User: The target is a DUF7344 domain-containing protein from Halobacteria.

Target sequence: MSLLQRFKNTVKHSKRRYSASTPSVPPSVAYDLLSNKRRRHIIVYLVEMEGPITDAGEIADYLASIGDDRKSAYISNIQQQLPRLSEAGVIDYDSRQKTVRPLAPLDAVYSAHRAVERALD

Starting binder: SNDEEIAELQKEMQELKDSMPPALKERLKKSLAAIEEYIEKLLAQGTEEAKEEAIALYKIVISYGEDKIEEFRQQ

Structure prediction before any mutation:
Amino acid sequence: MSLLQRFKNTVKHSKRRYSASTPSVPPSVAYDLLSNKRRRHIIVYLVEMEGPITDAGEIADYLASIGDDRKSAYISNIQQQLPRLSEAGVIDYDSRQKTVRPLAPLDAVYSAHRAVERALD
Amino acid sequence: SNDEEIAELQKEMQELKDSMPPALKERLKKSLAAIEEYIEKLLAQGTEEAKEEAIALYKIVISYGEDKIEEFRQQ
Repeated sequence: MSLLQRFKNTVKHSKRRYSASTPSVPPSVAYDLLSNKRRRHIIVYLVEMEGPITDAGEIADYLASIGDDRKSAYISNIQQQLPRLSEAGVIDYDSRQKTVRPLAPLDAVYSAHRAVERALD
Repeated sequence: SNDEEIAELQKEMQELKDSMPPALKERLKKSLAAIEEYIEKLLAQGTEEAKEEAIALYKIVISYGEDKIEEFRQQ
């Protein structure tokens, strides 16, 4: 991917985010959220998706597209992963509608994820 | 206790490295050494807060390392 394409992708994602004054997430919480493979992929999807809202089904479709088992992923999302992300304050999860809205602190978790990827590349 | 958890994670870290295919282990050698050096500096501070950060970093490195092994074997 060229530098220009990375810049365009960064600008595209930043249109959904609030200013730098947005509350951060404690480092220990961010690391805990990143310690699970499926949850890492959910975080990446939520930051990189277009639009302000998605649902557990679309997230499961994404996870399946990258090699996960869709049924297991969907059950895990609604029972464990989305509630855990919501409790940490990084998403708004409506468990009745199964809808998910990323919140601004998620960007801090995503930044931590990219730092770990760079350290281990 | 944090000390007990750190000792267990150090074992898991060594097991992770021992399970890496040799080519992958060589590729990640500098990165893993740098991360482990940072963790050692945290532990040298001796505070419970630094120990908690070290625990969290061990867990991340082990989890990402397991992903790297799986990706490598899928090639």

Advisor: Every structure and binding effect here is computed rather than measured.

User: Does glutamate in place of the binder's Lys68, which grazes target Leu120 and Asp121 from helix 3, reduce predicted binding?

Advisor: Yes, sharply, and no reliable complex emerges. The new negative charge may repel target Asp121. The starting design remains the baseline.

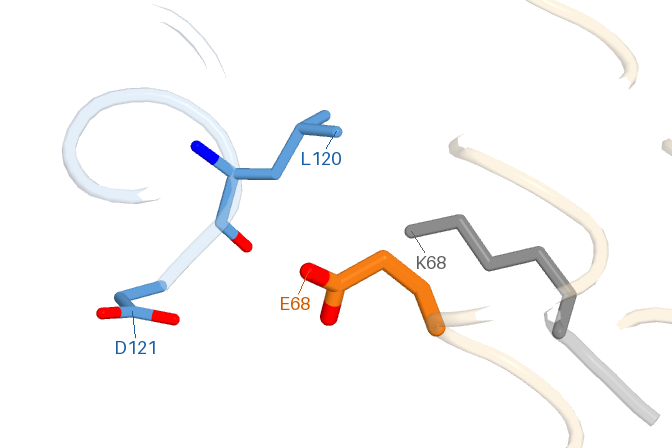
Glutamate replacing Lys68 near Leu120 and Asp121, with the old side chain gray, the new one orange and target residues blue. Throughout, dashed lines are the polar contacts of just the one model drawn; only those that persist from model to model count as bonds in the text.

User: Glu52, in helix 3, has no lasting target contact. Is it true that alanine there would leave binding unaffected?

Advisor: Yes, predicted binding is essentially unaffected. Ala52 also stays clear, which probably explains it, though binder Ala34 now meets target Leu4. The baseline stands.

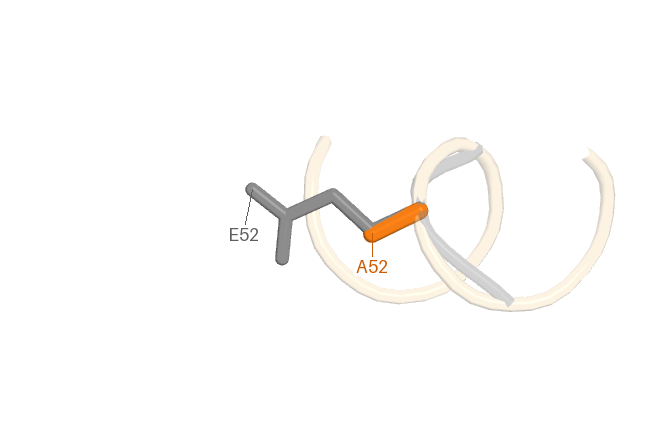
Alanine replacing Glu52, the old binder overlaid on the new pose, with no target residue close enough to draw.

User: Ser31, in helix 2, hydrogen-bonds to target Ala119's backbone. In helix 3, Ala56 touches target Tyr31, while Tyr64 lies against target Arg40, His113, Val116 and Leu120, hydrogen-bonding to His113. What would you anticipate from glutamate at 31, lysine at 56 and methionine at 64?

Advisor: A steep predicted decline, with no dependable pose. Two small residues become large and charged, and tyrosine's hydroxyl disappears, so any could be responsible. None is kept.

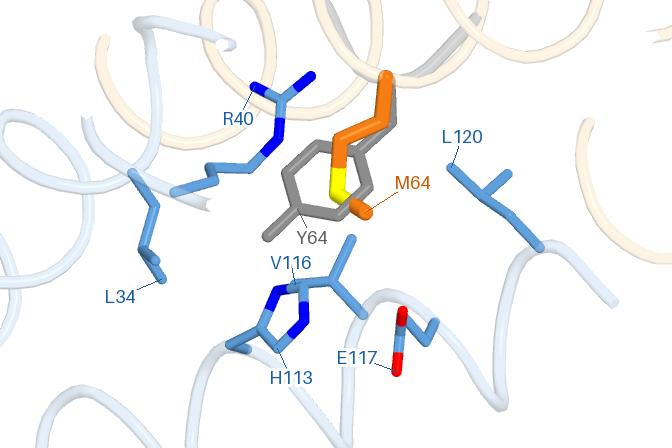
Methionine replacing Tyr64, overlaid on the earlier pose, near target Arg40, His113, Val116 and Leu120.

User: Suppose alanines replace Gln45 in helix 2 and Glu52, neither in steady contact, and isoleucine replaces Ala56 beside target Tyr31. Is this a poorer binder?

Advisor: No, it is predicted to be better, and becomes the baseline. Ile56 reaches target Ser28 as well as Tyr31. Binder Leu57 leaves Tyr31, Ile60 gains target Ser35, and Ser63's backbone bonds to target Arg40. Fuller hydrophobic cover of Tyr31 may help, but this mutant doesn't isolate it.

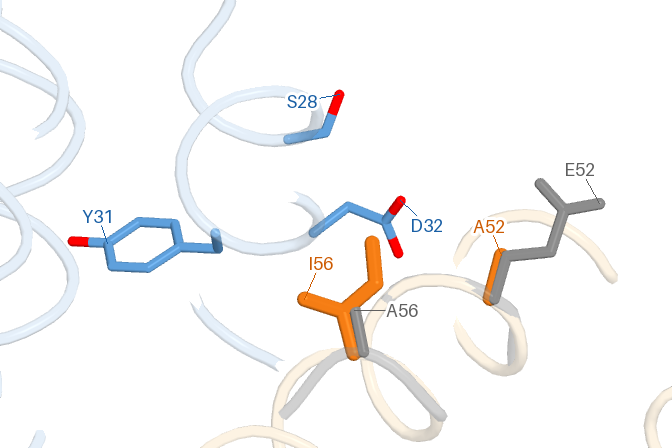
Isoleucine replacing Ala56 and alanine replacing Glu52, the old binder overlaid on the new pose, with target Ser28, Tyr31 and Asp32.

User: Does phenylalanine in place of Tyr64, the partner of target His113, hold the target more firmly than the baseline does?

Advisor: No, far less firmly in the prediction, which finds no convincing complex. Only the hydroxyl is removed, suggesting that the hydrogen bond to His113 matters greatly. Tyrosine stays.

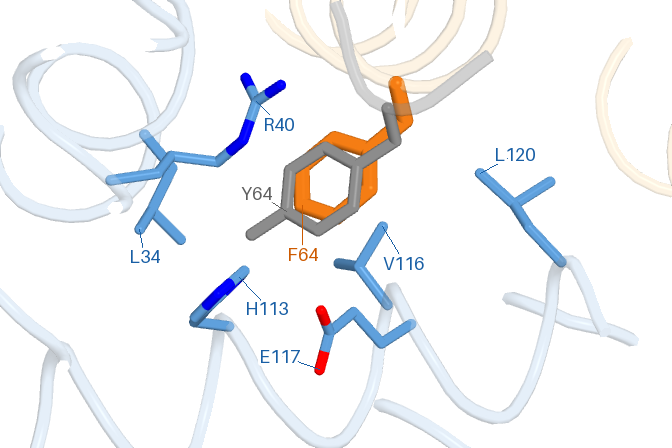
Phenylalanine replacing Tyr64 among target Arg40, His113, Val116 and Leu120.

User: Leu28, in helix 2, brushes target Leu120 and Asp121, and Ile60, in helix 3, contacts target Tyr31, Leu34, Ser35 and Val116. Do isoleucine at 28, leucine at 60 and proline in place of Tyr64 reduce binding?

Advisor: Yes, predicted binding falls heavily, with no trustworthy pose, so the baseline stands. Proline cannot bond to target His113 and tends to disrupt helices, which could mask the other substitutions' effects.

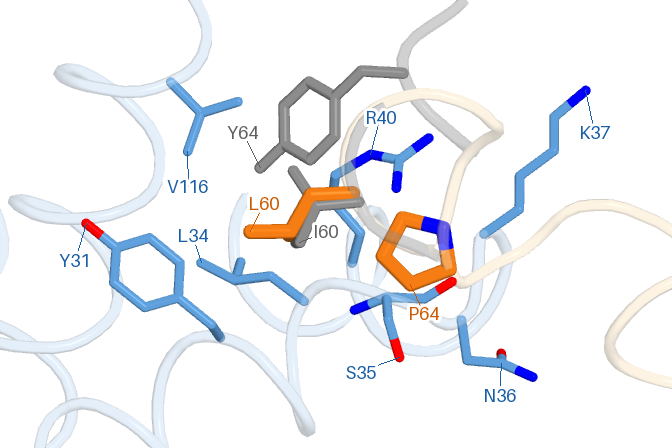
Proline replacing Tyr64 and leucine replacing Ile60, overlaid on the earlier pose, near target Tyr31, Leu34, Arg40 and Val116.

User: Lys59, in helix 3, skims target Ser35, and Lys68 skims target Glu117, Leu120 and Asp121. Would arginine at both, with isoleucine in place of Tyr64, leave binding unaffected?

Advisor: No, it is predicted to drop greatly, without a credible complex. The arginines preserve charge, so the nonpolar Ile64 is the likeliest cause, though it isn't isolated. All are discarded.

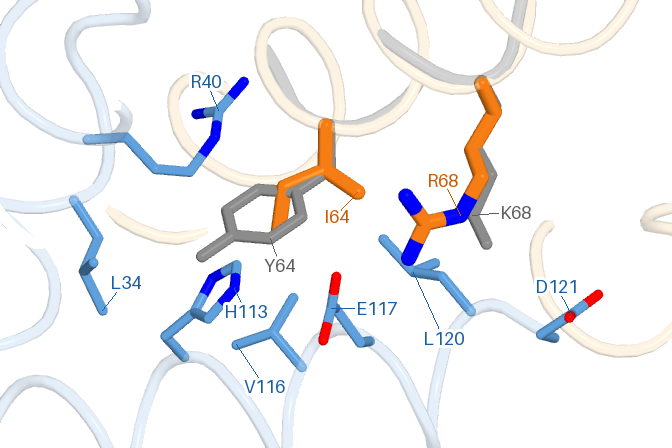
Isoleucine replacing Tyr64 and arginine replacing Lys68, overlaid on the earlier pose, near target His113, Glu117, Leu120 and Asp121.

User: What would you anticipate from glutamate in place of Lys68 on this baseline, where the lysine borders target Glu117 and Asp121?

Advisor: A large predicted decline again, with no settled pose. Repulsion from those acidic neighbors is plausible, and lysine stays.

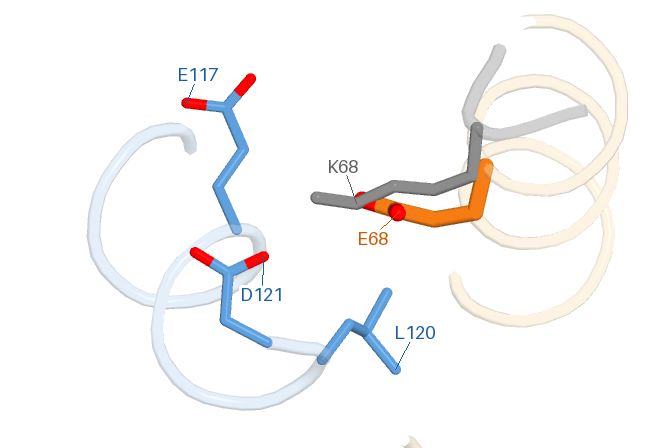
Glutamate replacing Lys68 beside target Glu117, Leu120 and Asp121.

User: Suppose glycine replaces Ser31, tryptophan replaces Tyr64 and valine replaces Lys68, which contact target Ala119, His113 and Leu120 respectively. Is the binder poorer?

Advisor: Yes, much poorer in the prediction, with no reliable placement. Two hydroxyls and a positive charge go together, and tryptophan may be too bulky, so the blame can't be assigned. The baseline stands.

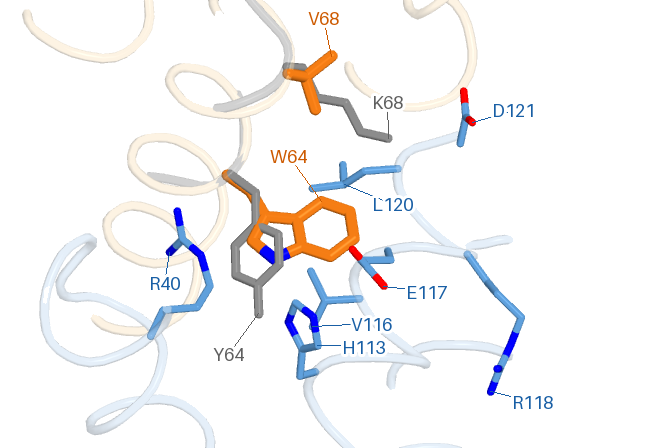
Tryptophan replacing Tyr64 and valine replacing Lys68, overlaid on the earlier pose, near target Arg40, His113, Leu120 and Asp121.

User: Does proline alone in place of Tyr64, between target Arg40 and His113, give a firmer hold?

Advisor: No, a far weaker one is predicted, and the pose is uncertain. Proline probably distorts helix 3 besides losing the hydrogen bond. It isn't kept.

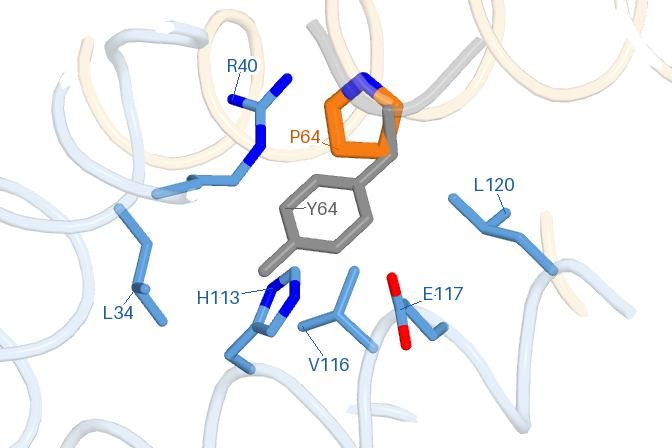
Proline replacing Tyr64 near target Arg40, His113, Val116 and Leu120.

User: Does glutamine in place of Lys59, which just reaches target Ser35, reduce binding?

Advisor: Yes, predicted binding falls, so lysine stays. Gln59 grazes target Asp32 and Ser35, and binder Ile60 gains target Phe7. Those contacts don't explain the loss, though a positive charge near Asp32 may be useful.

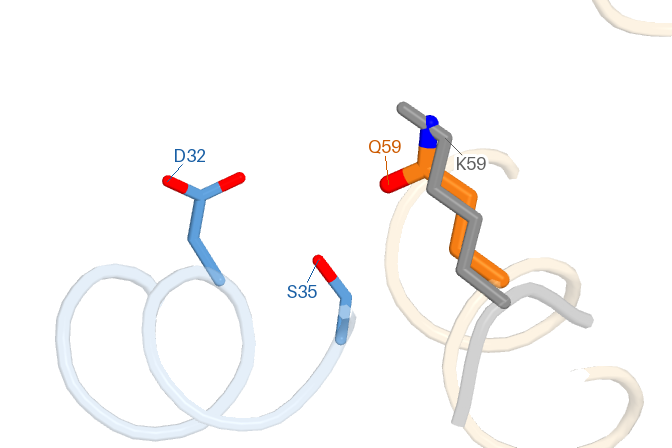
Glutamine replacing Lys59 near target Asp32 and Ser35.

User: Take alanine in place of Ile56, valine in place of Ile60, both touching target Tyr31, and glutamate in place of Tyr64 at target His113. Is it true that binding is unaffected?

Advisor: Yes, essentially, according to the prediction, and the baseline stands. Ala56 meets target Ser28, Tyr31 and Asp32, while Val60 keeps only Tyr31 and Leu34. Glu64 leaves target Leu120 but hydrogen-bonds to His113 and forms a salt bridge with Arg40. Polar bonding may therefore matter more at 64 than a ring, although the substitutions could offset one another.

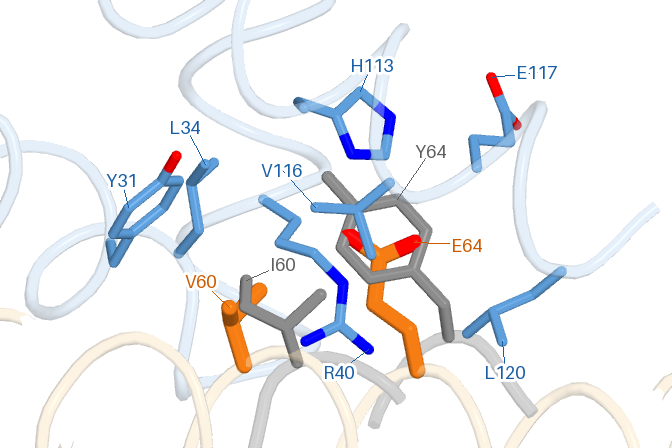
Glutamate replacing Tyr64 and valine replacing Ile60, with target Tyr31, Leu34, Arg40 and His113.

User: Asp67, in helix 3, forms salt bridges with target Lys37 and Arg40. What would you anticipate from glutamate there?

Advisor: A predicted improvement, making it the baseline. Glu67 keeps the Arg40 bridge, rests against Lys37 and hydrogen-bonds to target His41, while binder Lys68 settles onto target Leu120. The longer side chain probably fits this basic patch more comfortably.

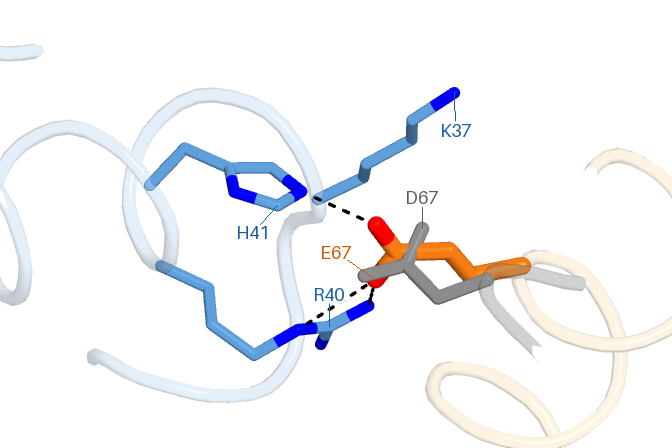
Glutamate replacing Asp67 beside target Lys37, Arg40 and His41.

User: Leu28 brushes target Leu120 and Asp121. In helix 3, Glu53 brushes target Val11, and Ser63 hydrogen-bonds to target Arg40 and Ser35's backbone. Suppose they become isoleucine, alanine and aspartate, respectively. Is the binder poorer?

Advisor: Yes, far poorer by prediction, with no dependable complex. Aspartate cannot donate a hydrogen bond as serine does, a possible but unisolated cause. None carries forward.

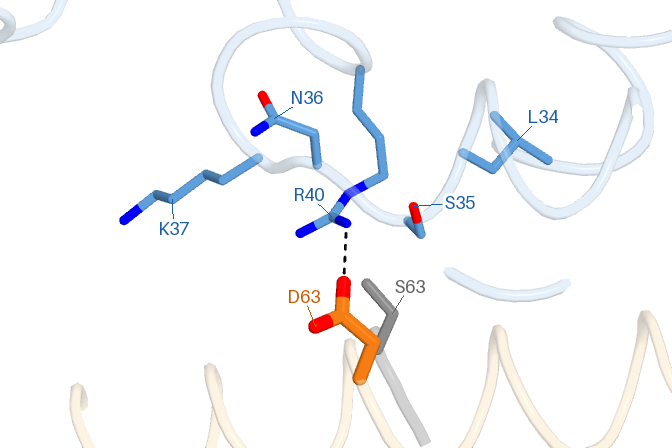
Aspartate replacing Ser63 near target Ser35, Asn36 and Arg40.

User: Ile60 now touches target Tyr31, Leu34 and Val116. Does leucine alone in its place hold the target more firmly?

Advisor: Yes, much more firmly in the prediction, and it joins the baseline. Leu60 keeps Tyr31 and Leu34 but loses Val116, so the contacts don't explain the gain. Leucine may fit better or stabilize the helix. Its earlier appearance alongside Pro64 concealed this benefit.

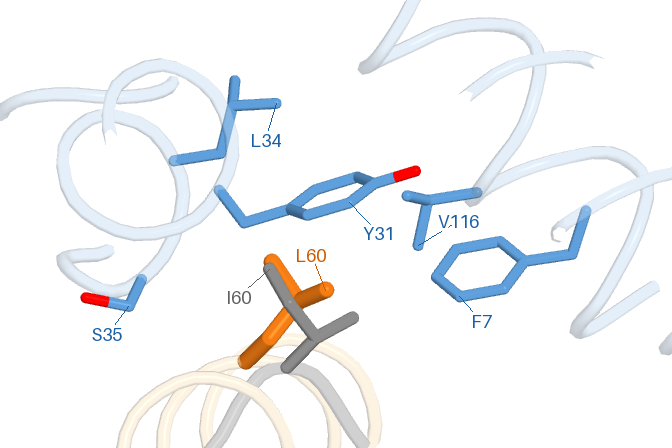
Leucine replacing Ile60 among target Phe7, Tyr31, Leu34, Ser35 and Val116.

User: Does aspartate back in place of Glu67, which engages target Lys37, Arg40 and His41, reduce binding?

Advisor: Yes, predicted binding declines, so glutamate stays. Asp67 bridges to Lys37 and Arg40 and still bonds to His41, but binder Glu70 loses its bridge to Lys37. Glutamate's advantage may lie in letting both acids engage the patch.

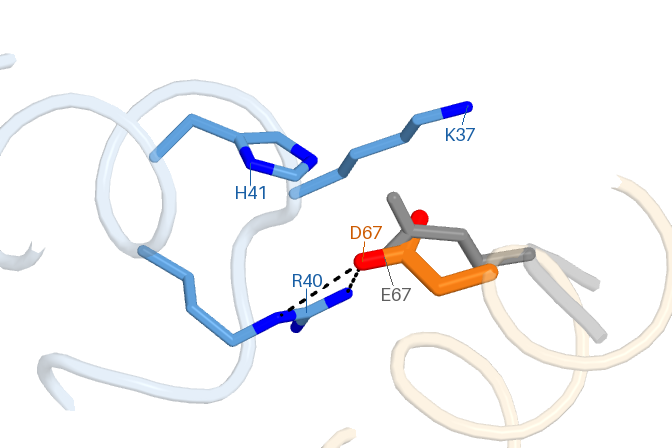
Aspartate replacing Glu67 beside target Lys37, Arg40 and His41.

User: Consider methionine in place of both Leu32, which grazes target Leu120 from helix 2, and Tyr64, plus leucine in place of Glu70, target Lys37's partner in helix 3. Is binding unaffected?

Advisor: No, a large drop is predicted, with no convincing pose. The His113 hydrogen bond and Lys37 salt bridge both become impossible, and either could matter. The baseline stands.

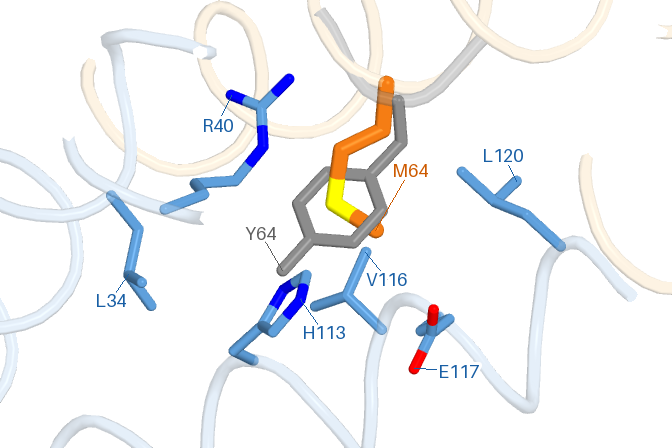
Methionine replacing Tyr64 near target Leu34, Arg40, His113 and Leu120.

User: Ser31 contacts target Ala119 and Leu120, Lys59 skims target Ser35, and Leu60 lies against target Tyr31 and Leu34. What would you anticipate from isoleucine at 31, tyrosine at 59 and tryptophan at 60?

Advisor: A severe predicted decline, with no trustworthy complex. Added bulk may crowd the interface, and serine's hydroxyl and lysine's charge vanish too, so no single cause emerges. All are dropped.

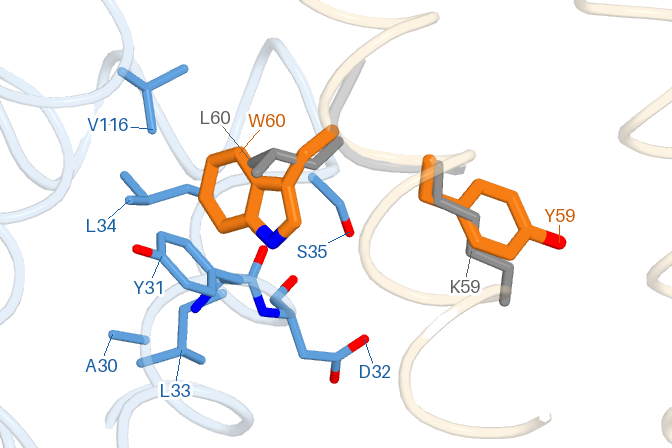
Tryptophan replacing Leu60 and tyrosine replacing Lys59, overlaid on the earlier pose, near target Tyr31, Asp32, Leu34 and Ser35.

User: Suppose alanine alone replaces Ile56, against target Tyr31. Is the binder poorer?

Advisor: Yes, predicted binding is far poorer, and isoleucine stays. Ala56 still touches Tyr31 and also target Ser28, but probably buries less surface. Alanine was tolerated alongside Val60 and Glu64, so the effect seems to depend on its neighbors.

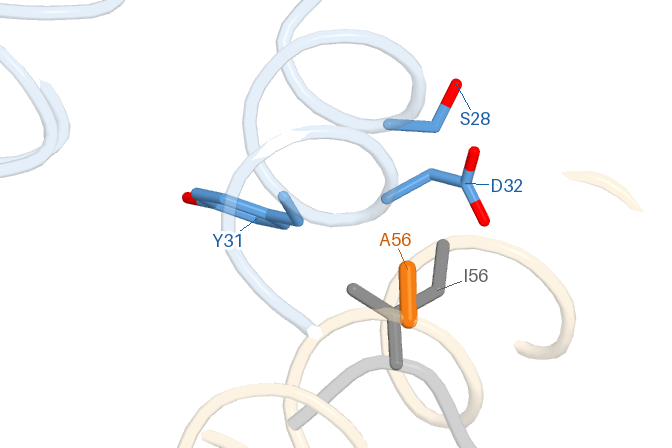
Alanine replacing Ile56 near target Ser28, Tyr31 and Asp32.

User: Which design is best overall?

Advisor: The one carrying Ala45, Ala52, Ile56, Leu60 and Glu67, predicted to bind far better than the start, with a confidently modelled interface.

Final binder: SNDEEIAELQKEMQELKDSMPPALKERLKKSLAAIEEYIEKLLAAGTEEAKAEAIILYKLVISYGEEKIEEFRQQ

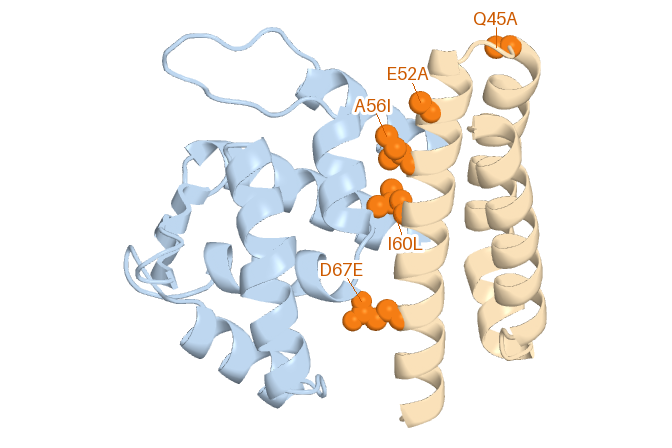
The final complex, target pale blue and binder pale orange, with side chains that differ from the start as orange spheres.

User: What does this target want from a binder?

Advisor: The predictions favor an interface carried mainly by helix 3. Ile56 and Leu60 supply medium-sized hydrophobic side chains against target Tyr31, with Leu60 also reaching Leu34. Position 64 favors a hydrogen-bond partner for target His113: tyrosine, or possibly glutamate, seen only with other substitutions. Ser63 bonds to target Ser35 and Arg40, while Glu67 and Glu70 complement the patch around target Lys37 and Arg40. From helix 2, Leu28, Ser31 and Ile35 cover target Leu120, and Ser31 bonds to Ala119's backbone, though none was changed alone.

The predictions disfavor phenylalanine or proline at 64, glutamate at 68, glutamine at 59, and shortening Ile56 or Glu67. Substitutions that fare badly only in groups remain unresolved individually.